The binder covers a helix face and a neighboring strand on a BON domain-containing protein from Rubinisphaera. It is a nanobody that meets this surface with its CDR2 and CDR3 loops. All structures and binding effects described here come from computation rather than experiment.

Target sequence: MSYQVAFASQGREQAASIHRAIRASTGGLIRELNVETQSDRVVVTGKTSSYYHKQLVTRAVLNNIVSEDTLHNNIQVSNRLPR

Starting nanobody: QVQLVESGGGVVQTGDSLMLSCTVSGHTFSNYGAGWFRQTPRKQREFVAAITDSGDNTIYGNSVKGRFTVSRDNAKNMVYLRMNSLKPEDTAVYFCAVSASESSISRSASGYAYWGQGTQVTVSS

Residues are numbered sequentially along each chain, not by an antibody scheme. CDR2 lies against the target helix around Gln55 and Thr58, while CDR3 follows the target strand from Thr70 to Asn73. Each design makes substitutions in the template, the best nanobody so far, and is compared with it.

## Design 1: N57F and S106D

With N57F and S106D, predicted binding deteriorates sharply. In the template, Asn57 of CDR2 hydrogen-bonds to the backbone of target Gln55, and Ser106 of CDR3 to target Thr70. Phenylalanine has no polar group to offer, and aspartate introduces a charge. The variant has no reliable docked position, and either substitution could be responsible.

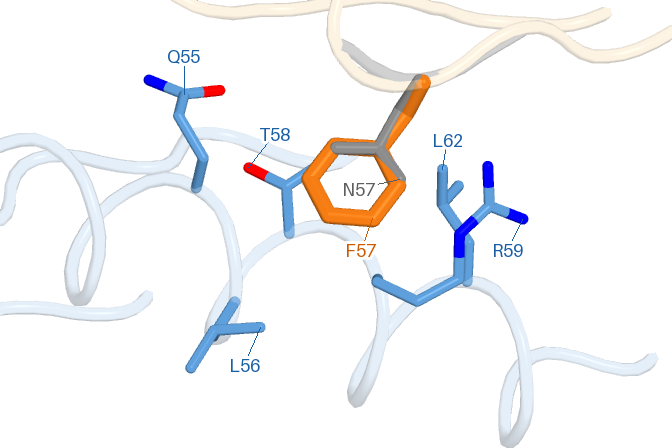
N57F, overlaid on the template pose near target Gln55, Thr58 and Arg59, with the old side chain gray, the new one orange and target residues blue. Here and below, any dashes link polar atoms that lie close in one sampled model; only those that persist from model to model count as bonds in the text.

## Design 2: N57R and I59R

Together, N57R and I59R appear to disfavor binding strongly in the model, which cannot place the variant with confidence. Binder Ile59 only grazes target Leu62 in the template. Long, positive side chains may fit poorly on a helix that already carries target Arg59.

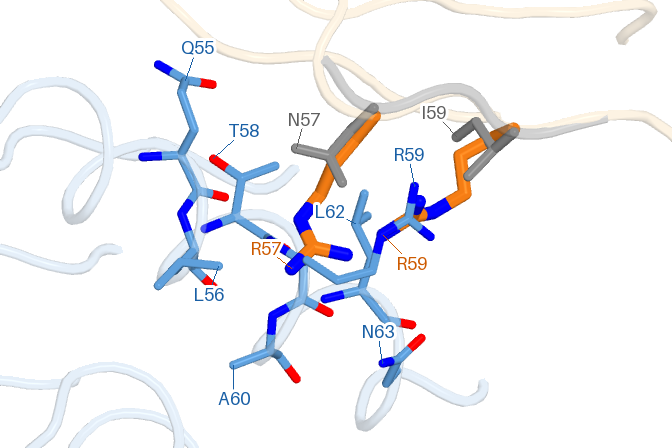
N57R and I59R, overlaid on the template pose near target Gln55, Arg59 and Leu62.

## Design 3: I105N

Computationally, the binder carrying I105N compares very unfavorably with the template and has no dependable pose. Ile105 of CDR3 rests against target Leu62 and Leu71 and pairs its backbone with Leu71. A polar amide probably cannot replace this hydrophobic bridge between helix and strand.

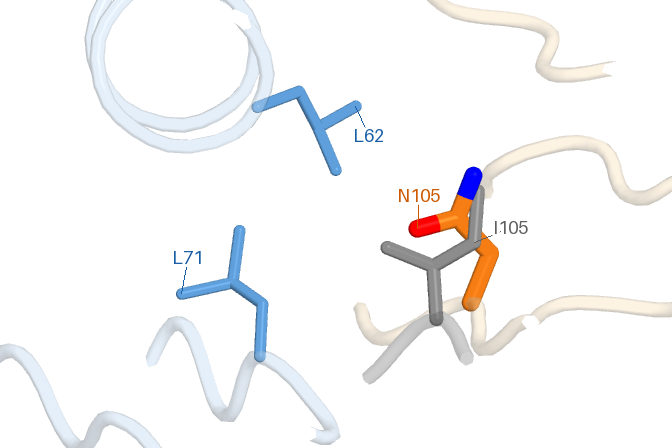
I105N, overlaid on the template pose beside target Leu62 and Leu71.

## Design 4: S104W and S108G

After S104W and S108G, predicted affinity is much lower, and the pose is uncertain. In the template's CDR3, Ser104 lies against target His72 and Ser108 brushes target Glu68. Tryptophan may crowd the strand, or glycine may loosen the loop.

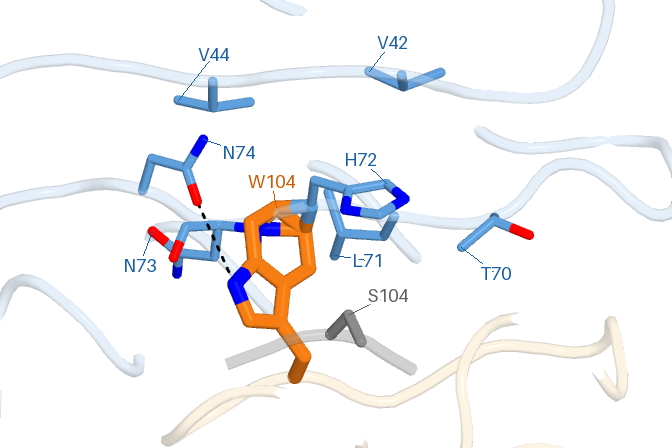
S104W beside target Thr70, His72 and Asn74.

## Design 5: I59A and S103D

With I59A and S103D, predicted binding improves. Binder Asp103 keeps the serine's backbone hydrogen bond with target Asn73 and adds a salt bridge to target Lys54. Binder Ala59 gives up a marginal contact with target Leu62, while binder Arg107 gains a hydrogen bond to that leucine's backbone. The charge pair is a plausible cause, though it is not tested alone. Both substitutions enter the template.

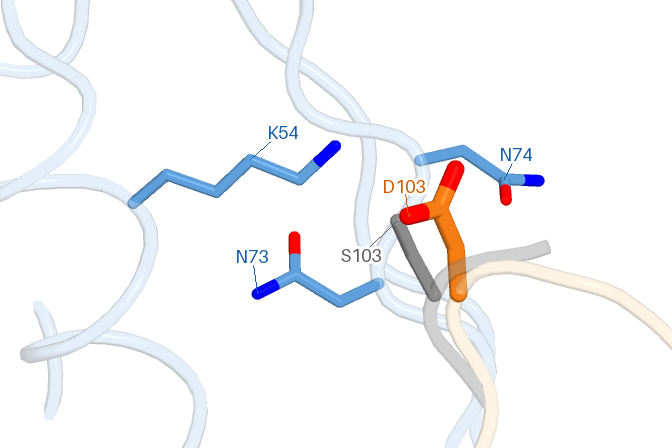
S103D with target Lys54, Asn73 and Asn74.

## Design 6: D53E and D103P

The pair D53E and D103P is predicted to disfavor binding strongly and yields no trustworthy pose. Glutamate lengthens a CDR2 side chain that skims target Tyr51. Proline lacks both the charge that pairs with target Lys54 and a backbone NH, so it may also upset the pairing with target Asn73.

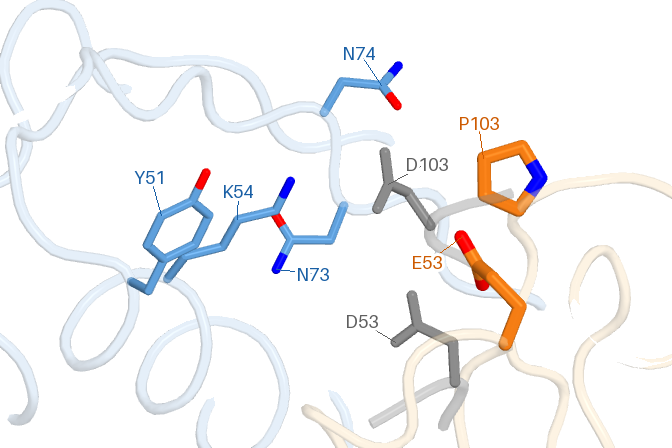
D103P and D53E with target Tyr51, Lys54 and Asn73.

## Design 7: S110K

Computationally, the binder carrying S110K compares favorably with the template. Ser110 of CDR3 has no lasting target contact, but lysine reaches target Asp40 and forms a salt bridge, which may explain the gain. Binder Arg107 also settles against target Ser67. The substitution is carried forward.

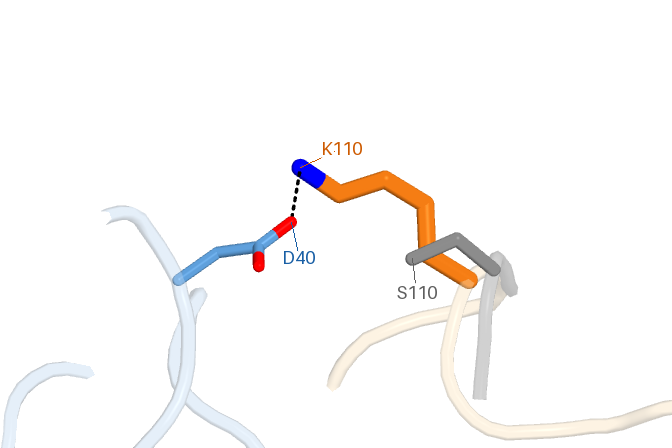
S110K with target Asp40.

## Design 8: S104T

After S104T, predicted affinity is about the same. Threonine keeps the serine's contact with target His72 and also touches target Thr70. The extra methyl group seems to fit without benefit, and the template retains Ser104.

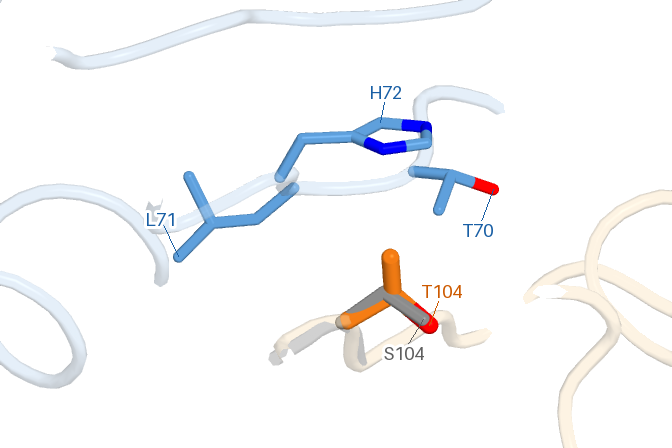
S104T beside target Thr70, Leu71 and His72.

## Design 9: R107N

With R107N, predicted binding deteriorates greatly, and no pose is well supported. Arg107 of CDR3 hydrogen-bonds to the backbone of target Leu62 and Ile65 and leans on target Ser67. Asparagine is probably too short to make the same contacts.

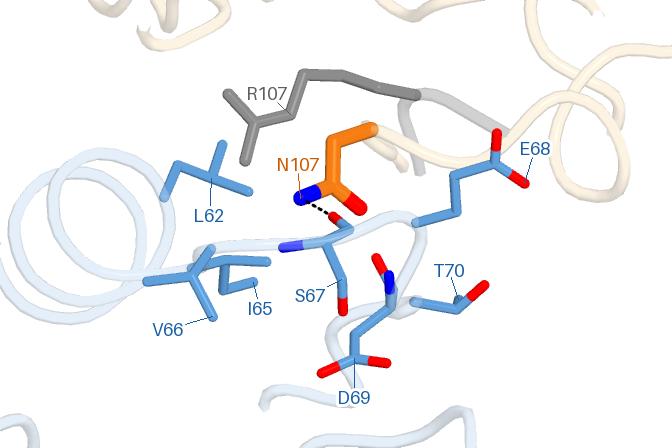
R107N near target Leu62, Ile65 and Ser67.

## Design 10: R107K and G111A

In combination, R107K and G111A appear strongly unfavorable to modelled binding. Binder Lys107 still touches target Ser67 but loses the arginine's hydrogen bonds. Binder Ala111, like glycine, only grazes target Thr70, and the backbone of binder Asp56 gains a hydrogen bond to target Arg59. Positive charge at 107 may not be enough, although the alanine could contribute to the loss.

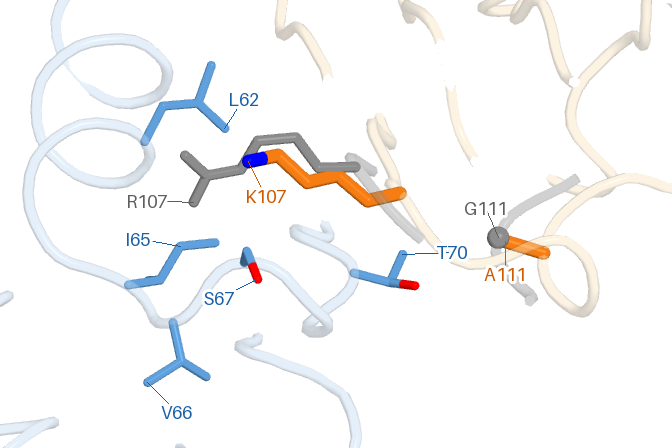
R107K and G111A with target Leu62, Ile65, Ser67 and Thr70.

## Design 11: N57D

Computationally, the binder carrying N57D falls far short of the template and cannot be positioned reliably. Here binder Asn57 hydrogen-bonds to target Gln55, including its backbone, and to target Arg59, while resting on target Thr58. Aspartate has nearly the same shape but cannot donate a side-chain hydrogen bond. The amide thus seems more useful than a negative charge, even beside an arginine.

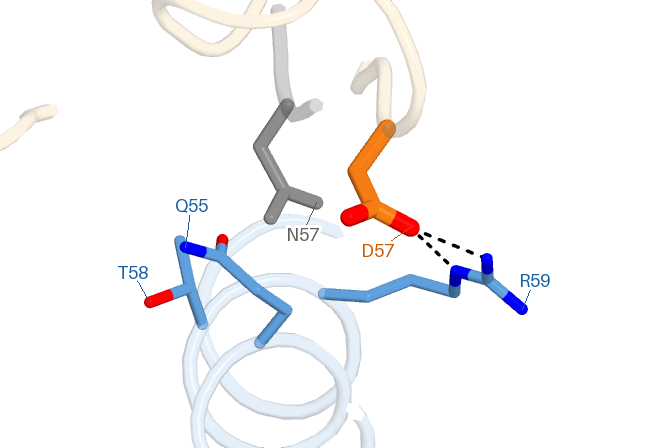
N57D with target Gln55, Thr58 and Arg59.

## Design 12: D103T and S106N

After D103T and S106N, predicted affinity is far lower, with no convincing pose. Threonine cannot form the aspartate's salt bridge to target Lys54, and asparagine adds bulk where serine bonds to target Thr70. The starting nanobody docks without that salt bridge, so side-chain shape at either position may also matter.

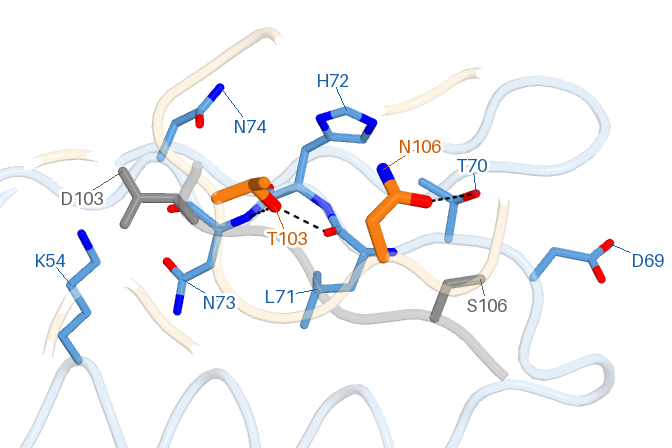
D103T and S106N with target Lys54, Thr70 and Asn73.

## Design 13: A59I and G111S

With A59I and G111S, predicted binding improves. The restored binder Ile59 lies against target Leu62, which alanine does not steadily reach. Binder Ser111 turns a glancing contact with target Thr70 into a hydrogen bond. Either may help, despite binder Arg107 losing its bond to the backbone of target Ile65.

Both substitutions join the template. In its modelled complex, binder Arg107 pairs with target Asp69, binder Asp53 forms a salt bridge to target Arg83, and binder Lys110 no longer holds a steady contact.

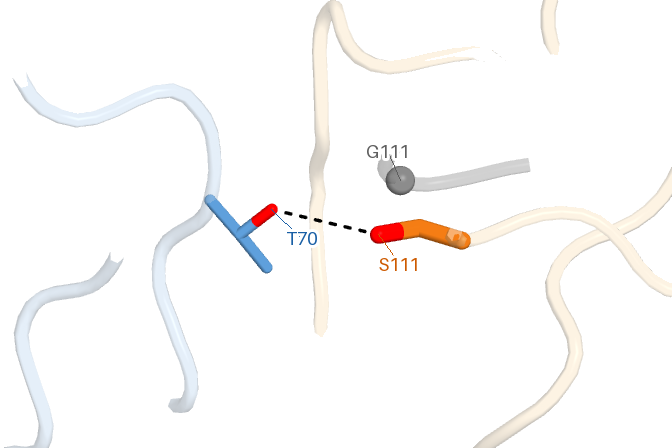
G111S with target Thr70.

## Design 14: R107Y

Taken on its own, R107Y is predicted to disfavor binding strongly. Tyrosine keeps the backbone pairing with target Asp69 but lies against target Ser67 and Glu68 instead, and binder Asn57 gains contact with target Leu62. These contacts do not explain so large a loss, though arginine's charge may suit this acidic loop better.

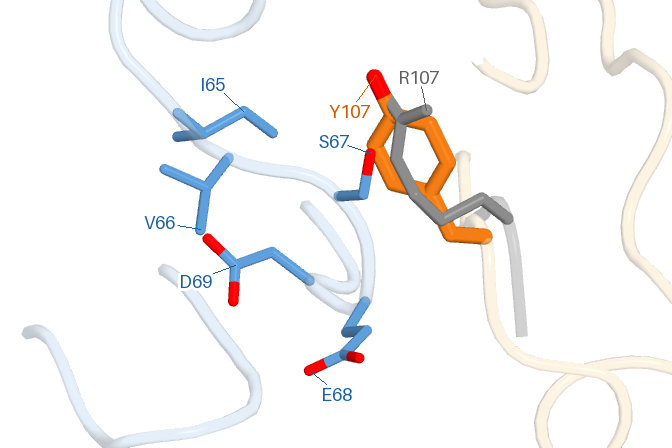
R107Y with target Ser67, Glu68 and Asp69.

## Design 15: N57W and S104D

Computationally, the binder carrying N57W and S104D fares much worse than the template, and its pose is unresolved. A large ring replaces the amide bonded to the backbone of target Gln55, and a charge replaces the serine against target His72. Either could disrupt the fit.

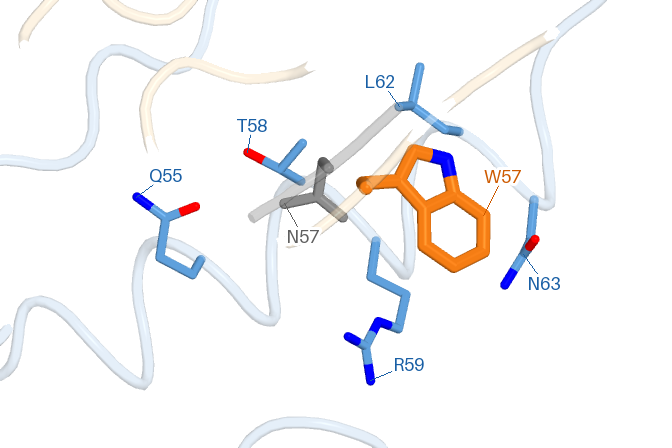
N57W near target Gln55, Thr58, Arg59 and Leu62.

## Design 16: N57D and K110H

After N57D and K110H, predicted affinity is much lower, again without a credible pose. N57D removes the amide at target Gln55 and is damaging alone in design 11. Little can therefore be learned about histidine, which replaces a lysine lacking a steady partner.

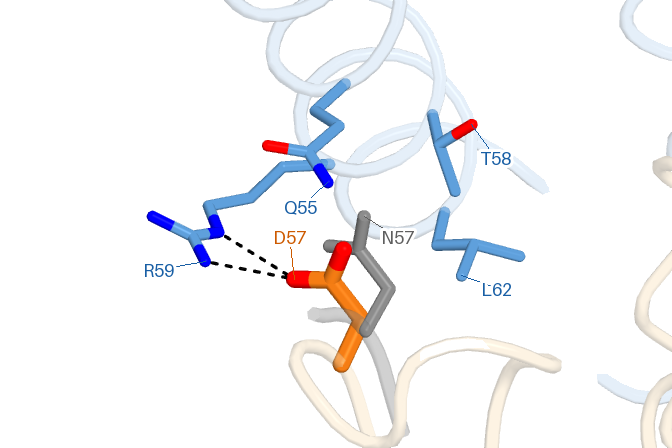
N57D beside target Gln55, Thr58 and Arg59.

## Design 17: S101A and S111T

With S101A and S111T, predicted binding deteriorates markedly. Binder residue 101 only skims target His72 before and after. Binder Thr111 touches target Thr70 but loses the serine's hydrogen bond, perhaps because its methyl group reorients the hydroxyl. An effect of the alanine on loop shape is also possible.

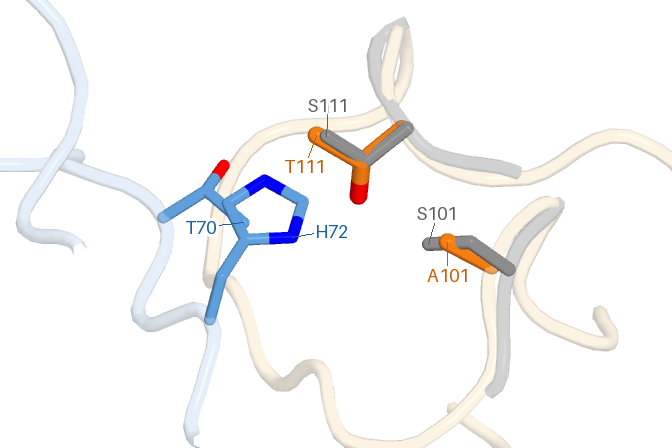
S111T and S101A with target Thr70 and His72.

## Design 18: D53Y and D56Y

Together, D53Y and D56Y appear to disfavor computed binding heavily. Binder Tyr53 forfeits the salt bridge to target Arg83, while Tyr56 rests on target Gln55 as aspartate does. Binder Asn57 gains a hydrogen bond to Gln55 but loses contact with target Arg59. Removing negative charge near these arginines may be costly.

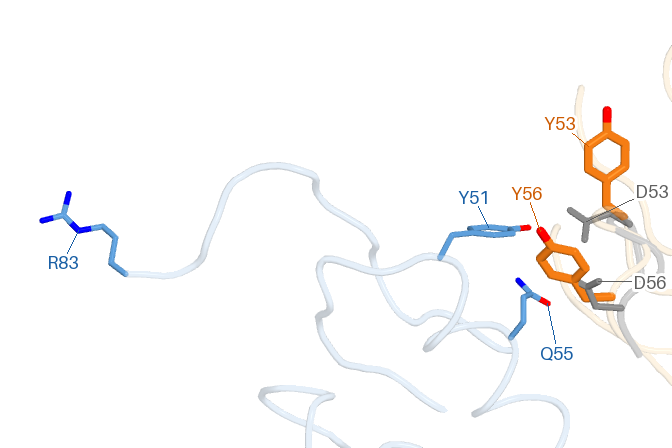
D56Y and D53Y with target Tyr51, Gln55 and Arg83.

## Design 19: S106G

Computationally, the binder carrying S106G performs comparably to the template, which keeps its serine. Glycine loses hydrogen bonds to target Thr70 and the backbone of target Asp69, and only brushes the latter. New contacts may compensate: binder Asn57 bonds to target Gln55, binder Arg107 to the backbone of target Leu62, and binder Ser111 presses against Thr70.

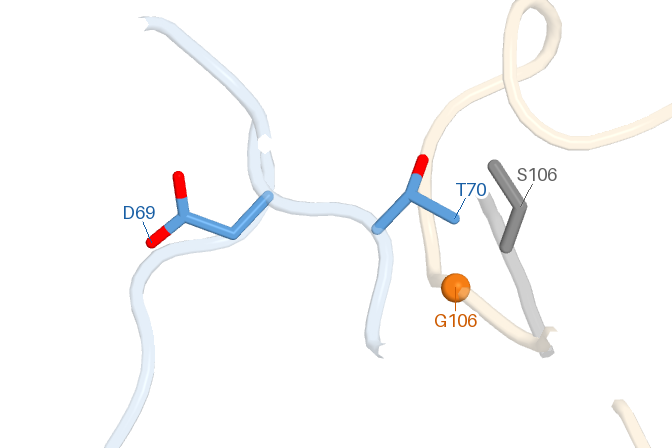
S106G beside target Asp69 and Thr70.

## What the target asks of a binder

Design 13 is the best overall, differing from the start by S103D, S110K and G111S. Its predicted binding is far better than the starting nanobody's, and its interface is modelled with moderate confidence.

Final nanobody: QVQLVESGGGVVQTGDSLMLSCTVSGHTFSNYGAGWFRQTPRKQREFVAAITDSGDNTIYGNSVKGRFTVSRDNAKNMVYLRMNSLKPEDTAVYFCAVSASEDSISRSAKSYAYWGQGTQVTVSS

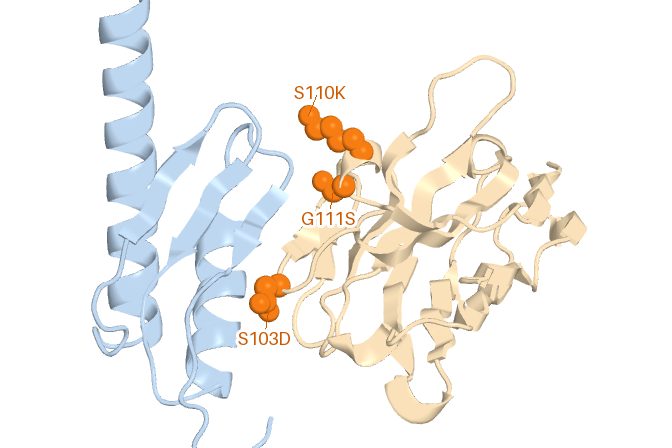
The final complex, with the target pale blue, the binder pale orange and side chains that differ from the start as orange spheres.

The predictions favor a CDR3 whose backbone pairs with target Asn73, Leu71 and Asp69 through binder positions 103, 105 and 107. Position 105 calls for a hydrophobic side chain against target Leu62 and Leu71, and 107 for arginine. Aspartate at 103, facing target Lys54, and serine at 111, facing target Thr70, both accompany gains, though neither is tested alone. Lysine at 110 helps when introduced, but its salt bridge does not persist. Small residues suit the positions along the strand: serine or threonine at 104, and serine or glycine at 106.

In CDR2, the predictions favor asparagine at 57 against the target helix and, less certainly, aspartate at 53 near target Arg83 and isoleucine at 59 beside target Leu62. They argue against replacing Asn57 or Arg107 and against making position 105 polar. From paired substitutions only, they also caution against proline at 103, larger or charged residues at 104 and 106, and aromatic replacements for the CDR2 aspartates.